# Editing a minibinder against a phage virion morphogenesis protein

The target was a phage virion morphogenesis protein, or possibly one domain of it. The site was a largely hydrophobic surface formed by helices near both ends of its chain and by nearby loops. The binder, a 92-residue miniprotein, met it with its first and third helices.

Target sequence: MLDPNKLKADILEDMRVELSDEFDRNFERKGFFSDKWKPRAHDYPRGSLLMVTGAMRRSTQGEVSGNGVRFTSSEPYTSLHNEGGTGFKQVKAHTRRSKKGKIYTVRAHQRRFNMPQRQFIGDGPDTQRIIRTVIDDNLKQFNLSLTQLLRK

Starting binder: MNREEFKSIMAQLYKPSEKIQRSAEKTRDPGFRELVKELLESIDRKMQEAERMFDRGDSLMKIAEKLLDILENLIAVAEMIKREFEREEEEQ

Here is the predicted structure of the unmutated complex.
């Protein structure tokens, strides 16, 4: 039996599953499909970047929302990593030692930094191809099911 | 997505619309046939809107939302026709 709600839900779930898989594989590709990430900036520690990308990978989820799929992440700065740009980090108040050994306090402040782009999710030709393939496959199944439904 | 790919997707929507129309023509009630004709004309307008969305460069995601709406409506009409045939069989 054809069920309009089931067909729509199947298409959206297939989109969610296929996009989730392909966007996750972008971490293995180290790029957005064939668009490779730039080499590491000299200023980033290797261990720190690997920890951040691993956390982004594990925390990023796709979900069906309305007539589409939305990707979200609980990790701070995921959007800035994906898009690149300028970020700000809060530096807590702390103490430092001068060259003469005197202890002094540094107040809480913000520090500006530039984030190189590490895109792994988004729109693009490959994203569009995945969506088109899901639609084509489901339309073929729909047409087969329709023939059975309307046998007369 | 290029125009050839879009036309292929749209052909897969026009096919079920034609099948639905032919199936409705086999029902006995002229009032029911007129209702299905009106519903298919509404669906055709939605298909034309999808064509316009493609022509003006709308994103595939926006076009896909429209295609899902069209599919939902095609399924609803197909179920109406199936129920009408079942009603006719009960009368025999």

All structures and outcomes here came from computation, and none was measured in an experiment. Each variant was compared with the parent, meaning the best design up to that point, and all edits were made in the binder.

## 1. Ile20 to Tyr and Leu74 to Tyr

Changing both Ile20 and Leu74 to Tyr gave a variant that ranked far lower than the parent. Ile20, in helix 1, had rested against target Leu146, while Leu74, in helix 3, had only grazed target Phe142. The variant could not be placed reliably on the target. Large rings with polar tips may not have fitted here, though either edit could have been responsible.

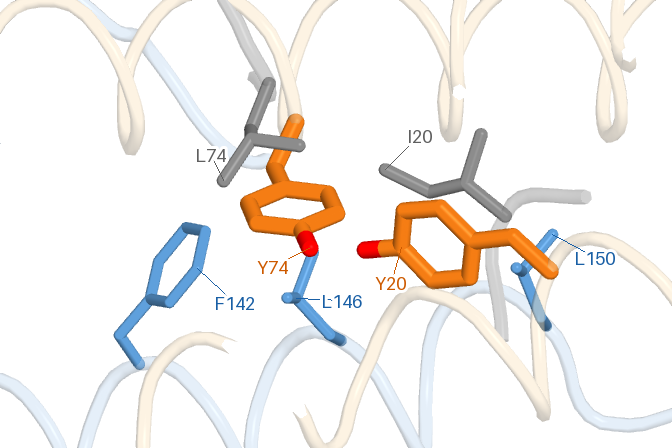
Ile20 to Tyr and Leu74 to Tyr near target Phe142, Leu146 and Leu150, with old side chains gray, new ones orange and target residues blue. Each close-up shows one of several predicted models, with close polar atoms joined by dashes; the text goes by what most predictions agree on, which may be fewer bonds.

## 2. Leu13 to Ile and Ala78 to Arg

With Leu13 changed to Ile and Ala78 to Arg, the design scored far below the parent. Leu13 had brushed target Leu139, and Ala78 had lightly touched target Leu146, Leu149 and Leu150. No dependable complex emerged. A long, charged side chain among leucines was a plausible cause, but its effect was not tested separately.

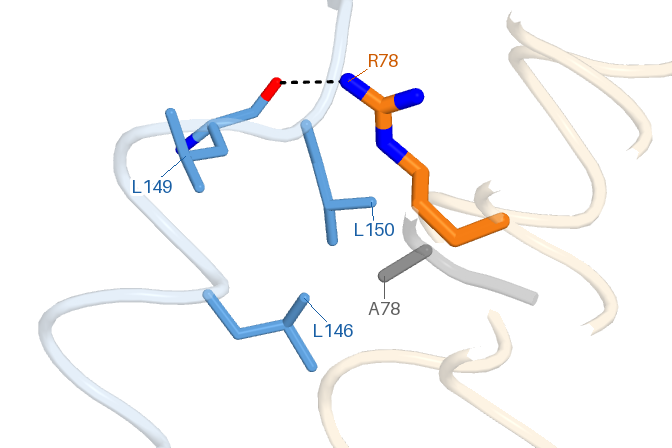
Ala78 to Arg beside target Leu146, Leu149 and Leu150.

## 3. Leu68 to Tyr and Ala78 to Met

The edits Leu68 to Tyr and Ala78 to Met put this variant far below the parent. Leu68, in helix 3, had lain against target Lys8, Ile11 and Leu12, and the new binding geometry was too uncertain to interpret. Met is hydrophobic, so any trouble at position 78 was more likely a matter of size. Tyr68 added bulk too.

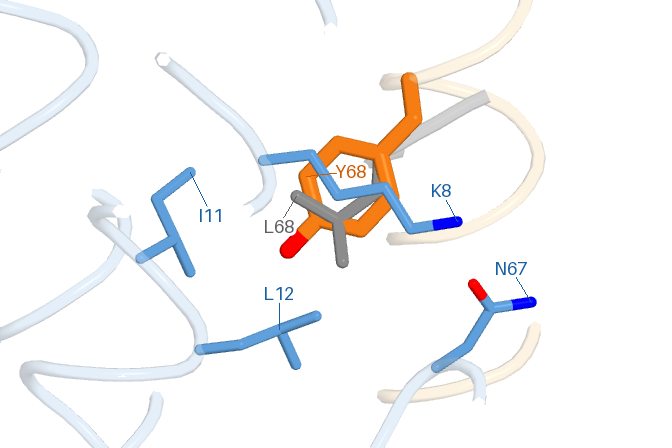
Leu68 to Tyr beside target Lys8, Ile11, Leu12 and Asn67.

## 4. Pro16 to Ala and Ile81 to Val

Replacing Pro16 with Ala and Ile81 with Val left the ranking about unchanged. Pro16, in helix 1, had touched target Phe142 and Asn143. Ala kept the Phe142 contact and formed a hydrogen bond from its backbone to Asn143, while Val81 reached target Leu150 as Ile had. Smaller nonpolar residues apparently sufficed, but neither was kept.

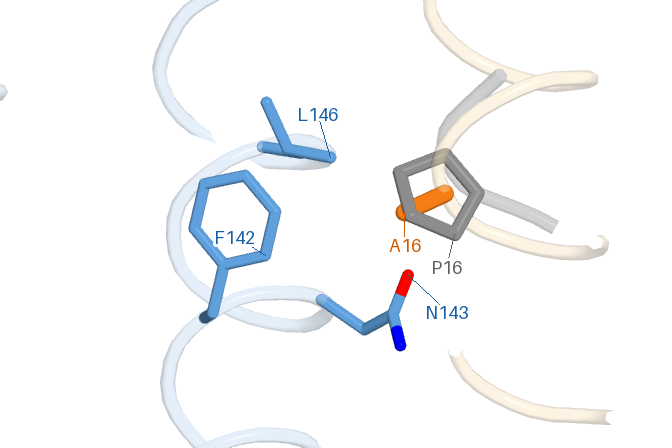
Pro16 to Ala beside target Phe142, Asn143 and Leu146.

## 5. Ile75 to Val and Lys82 to Met

A variant carrying Ile75 to Val and Lys82 to Met scored level with the parent. Ile75, in helix 3, had met target Leu2, Pro4, Leu7 and Phe142, and the shorter Val lost only Leu7. Met82 lay against target Leu149 like the Lys before it, suggesting that this contact needed a hydrocarbon chain more than a charge. The parent stayed.

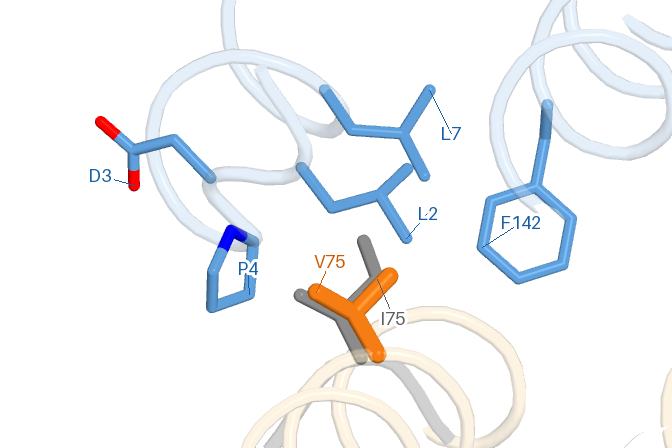
Ile75 to Val among target Leu2, Asp3, Pro4, Leu7 and Phe142.

## 6. Leu60 to Phe and Glu72 to Asn

Together, Leu60 to Phe and Glu72 to Asn made no real difference to predicted binding, and they were not retained. Phe60 touched target Gln128 and Ile131, as Leu had, so its ring found no new partner. Asn72 stayed against target Lys8 but lacked the charge for Glu's salt bridge, which therefore seemed dispensable in this combination.

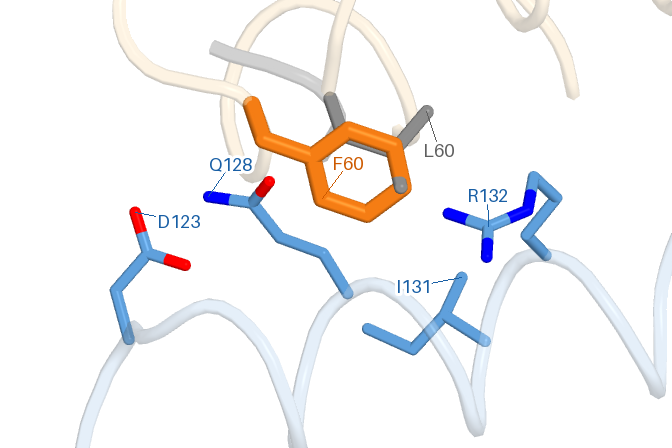
Leu60 to Phe near target Asp123, Gln128, Ile131 and Arg132.

## 7. Lys26 to Asn and Glu89 to Asp

When Lys26 became Asn and Glu89 became Asp, the design ranked alongside the parent. Asn26 preserved a hydrogen bond to the backbone of target Lys152 but lost the packing against it. Asp89 formed a salt bridge with that lysine, which Glu had only skimmed. Pairing charges at a probably mobile chain end may have been worth little, and the parent remained.

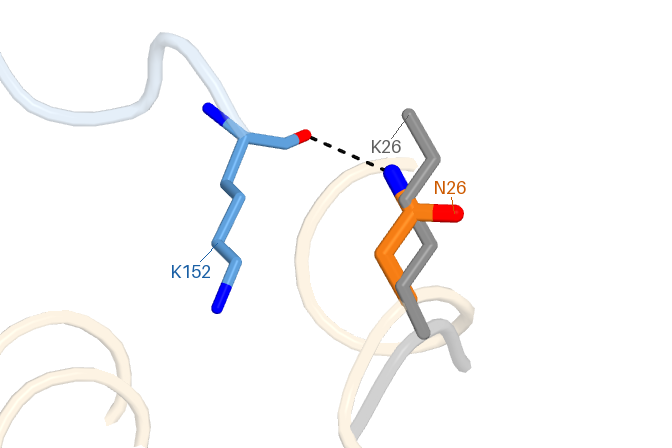
Lys26 to Asn beside target Lys152.

## 8. Leu68 to Ile

On its own, Leu68 to Ile scored about the same as the parent and was set aside. Ile kept the contact with target Lys8 but gave up Ile11 and Leu12. Since this cost nothing evident, the leucine's hydrophobic contacts had probably contributed less than their appearance suggested.

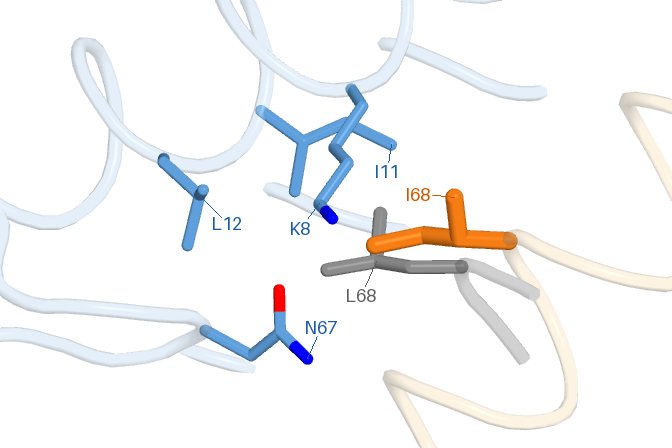
Leu68 to Ile beside target Lys8, Ile11, Leu12 and Asn67.

## 9. Leu60 to Met and Leu71 to Met

Changing Leu60 and Leu71 to Met was predicted to strengthen binding, and this variant became the parent. Met60 added target Arg132 to the existing Gln128 and Ile131 contacts. Met71 added target Ile11 to Leu7, Leu139 and Phe142. In helix 1, binder Ile9 and Leu13 settled against target Leu139. Methionine's longer, unbranched chain may have followed the surface better, although the credit could not be divided between the edits.

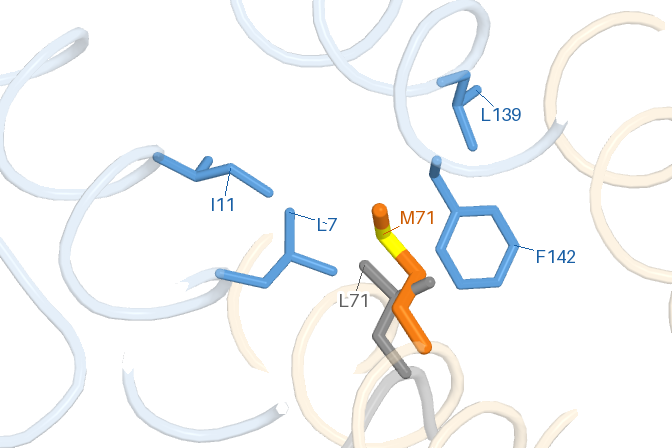
Leu71 to Met among target Leu7, Ile11, Leu139 and Phe142.

## 10. Pro16 to Tyr and Glu79 to Thr

The pair Pro16 to Tyr and Glu79 to Thr ranked lower than the parent. Tyr16 kept Pro's partners, target Phe142, Asn143 and Leu146, but the hydrogen bond from binder Gln12's backbone to Asn143 disappeared, as did binder Leu13's contact with target Leu139. The ring may have nudged helix 1 away. Thr79 also had only a faint contact with target Leu149, where Glu had rested.

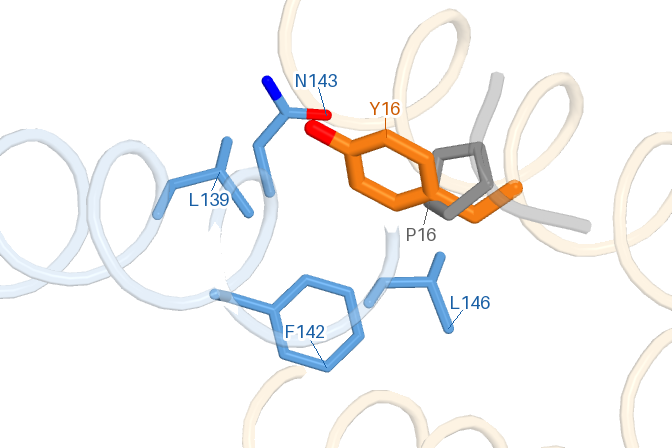
Pro16 to Tyr near target Leu139, Phe142, Asn143 and Leu146.

## 11. Glu5 to Gln and Leu67 to Asn

Swapping Glu5 for Gln and Leu67 for Asn was predicted to weaken binding greatly. Glu5's salt bridge with target Arg132 became a hydrogen bond from neutral Gln. Leu67 had just reached target Ile135, whereas Asn made no lasting target contact. The lost charge pair, a polar residue disturbing the binder's own packing, or both could have explained the drop.

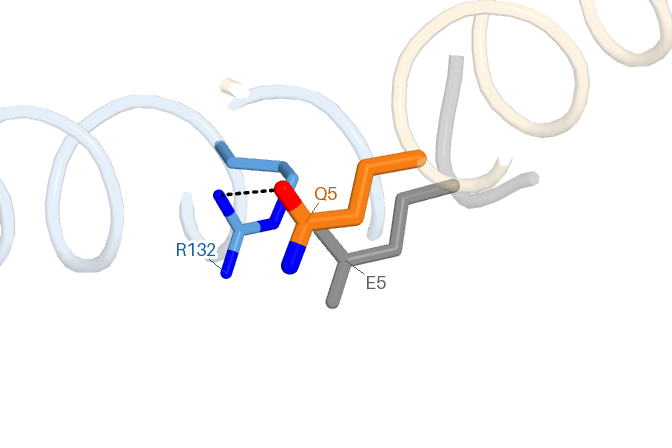
Glu5 to Gln beside target Arg132.

## 12. Glu5 to Leu and Ala78 to Met

With Glu5 edited to Leu and Ala78 to Met, the variant scored far below the parent. Its placement on the target was unreliable. Leu could not form Glu5's salt bridge with target Arg132, and Met enlarged a residue that now sat against target Leu146, Leu149 and Leu150. Both positions had featured in earlier large drops, so neither could be singled out.

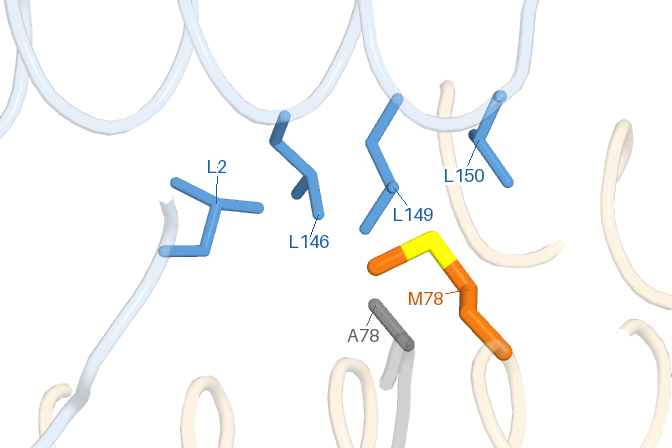
Ala78 to Met near target Leu2, Leu146, Leu149 and Leu150.

## 13. Gln12 to Met and Pro16 to Leu

Combining Gln12 to Met with Pro16 to Leu produced a far lower ranking. Met12 still touched target Leu139, but the bond from its backbone to target Asn143 was gone. Leu16 kept Pro's partners, while in helix 3, Ala64 lost target Ile135 and Ala78 lost target Leu146 and Leu149. Extra bulk at position 16 may have shifted the whole binder, though Met12 could also have contributed.

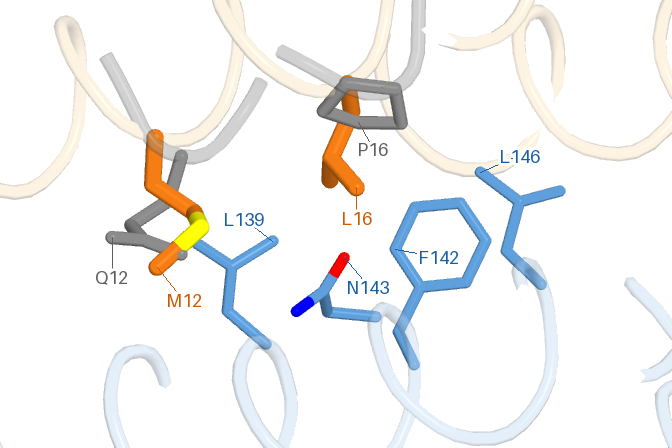
Pro16 to Leu and Gln12 to Met near target Leu139, Phe142, Asn143 and Leu146.

## 14. Met1 to Gly and Met71 to Phe

The variant with Met1 changed to Gly and Met71 to Phe scored below the parent. Gly gave up Met1's contact with target Arg132. Phe71 retained target Ile11, Leu139 and Phe142 but lost Leu7, and binder Ala78 slipped off target Leu146 and Leu149. A rigid ring may have fitted less well than flexible Met, although the edits were not separated.

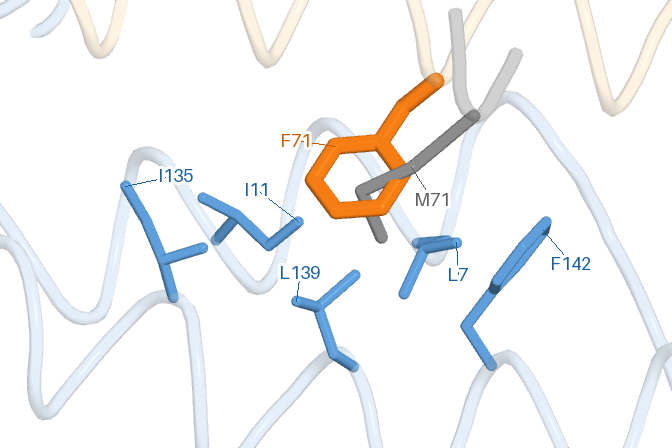
Met71 to Phe among target Leu7, Ile11, Ile135, Leu139 and Phe142.

## 15. Ser23 to Ala

Editing Ser23 to Ala left predicted binding much as it was. Both small side chains lay against target Leu150 from helix 1, so the hydroxyl apparently mattered little. The parent kept Ser.

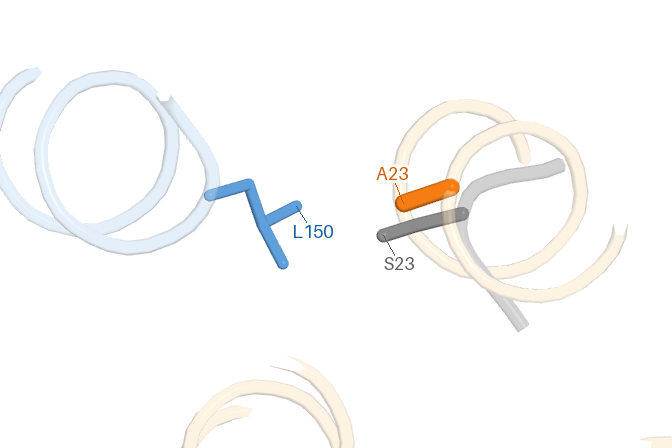
Ser23 to Ala beside target Leu150.

## 16. Ile75 to Leu

The single edit Ile75 to Leu ranked higher and became the new parent. Leu kept target Leu2 and Pro4 while trading Leu7 and Phe142 for Leu146 and Leu149. Binder Met61 also gained target Gly68 and Val69. Ile and Val both branch next to the backbone, whereas Leu branches farther out and favors helices, which may have let helix 3 seat better.

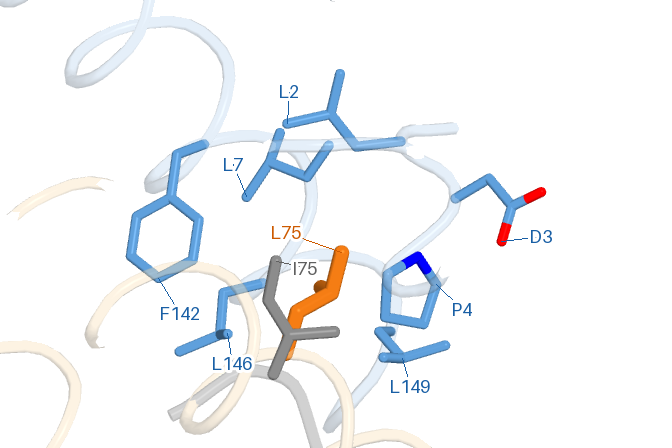
Ile75 to Leu among target Leu2, Asp3, Pro4, Leu7, Phe142, Leu146 and Leu149.

## 17. Ala78 to Phe

Ala78 to Phe, made alone, was predicted to weaken binding. Phe touched target Leu146 and Leu149 but lost Ala's contact with Leu150. Binder Ile20 also came off target Leu146, and binder Met61 left target Gly68 and Val69. This isolated edit suggested that the position had little spare room, consistent with the variants containing Arg or Met there.

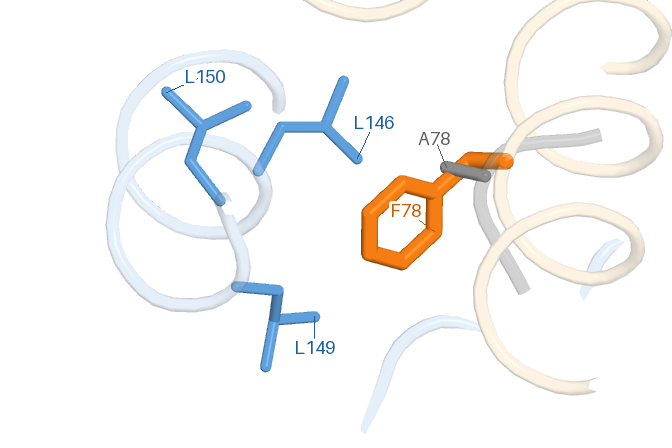
Ala78 to Phe beside target Leu146, Leu149 and Leu150.

## 18. Leu68 to Ser and Glu79 to Asn

Changing Leu68 to Ser and Glu79 to Asn gave a variant that scored above the parent, and both edits were kept. Ser68 retained target Lys8 and Ile11 but lost Leu12, while Asn79 retained target Leu149 but lost Pro4. Elsewhere, binder Ala64 gained target Met15 and binder Met71 regained target Ile11. Smaller side chains may have let helix 3 approach more closely, but the edited residues' own contacts did not explain the gain.

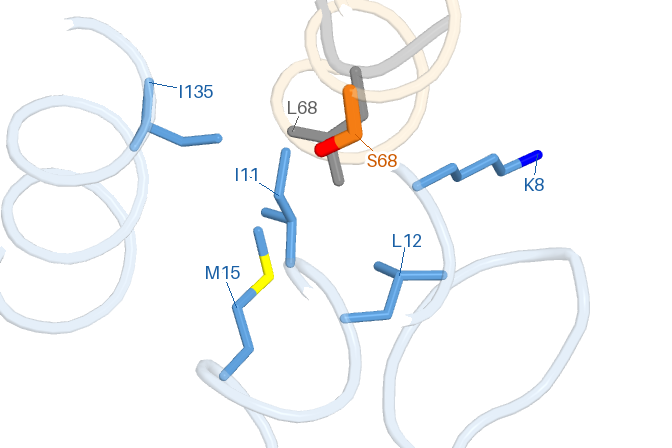
Leu68 to Ser near target Lys8, Ile11, Leu12, Met15 and Ile135.

## The resulting design

The best design overall was variant 18, carrying Leu60 to Met, Leu68 to Ser, Leu71 to Met, Ile75 to Leu and Glu79 to Asn, all in helix 3. It ranked far higher than the start, and its interface was predicted with confidence.

Final binder: MNREEFKSIMAQLYKPSEKIQRSAEKTRDPGFRELVKELLESIDRKMQEAERMFDRGDSMMKIAEKLSDIMENLLAVANMIKREFEREEEEQ

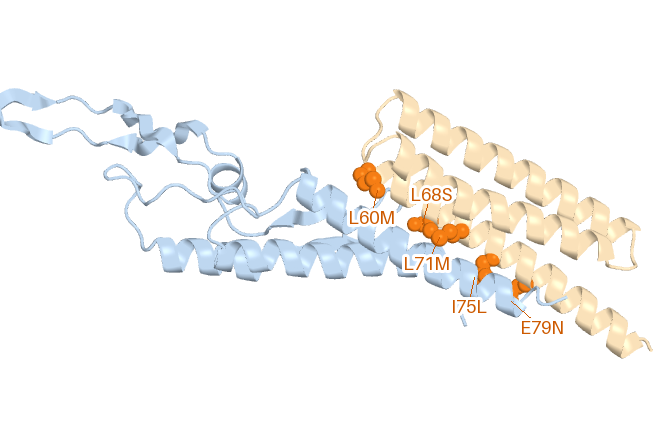
The whole final complex, with the target pale blue, the binder pale orange and side chains that differ from the start shown as orange spheres.

## What this target wants from a binder

The predictions favored flexible aliphatic side chains along helix 3. As a pair, Met60 against target Gln128, Ile131 and Arg132 and Met71 against target Ile11, Leu139 and Phe142 outranked leucines. Leu75 had the clearest individual support, and it finally spanned target Leu2, Pro4, Leu7, Phe142 and Leu149.

Elsewhere they favored compact residues: Ala78 by target Leu150, Pro or Ala at binder position 16 against target Phe142, and, jointly, Ser68 by target Lys8 and Asn79 by target Leu149.

Among polar contacts, the predictions supported keeping binder Glu5's salt bridge with target Arg132 and the bond from binder Gln12's backbone to target Asn143, though neither was tested alone. Changes around target Lys152 made little difference.

The main thing to avoid was extra bulk at binder position 78 and probably 16. Variants with aromatic rings at binder positions 20, 68, 71 or 74, or with Asn at 67, also ranked lower, but always with another edit present.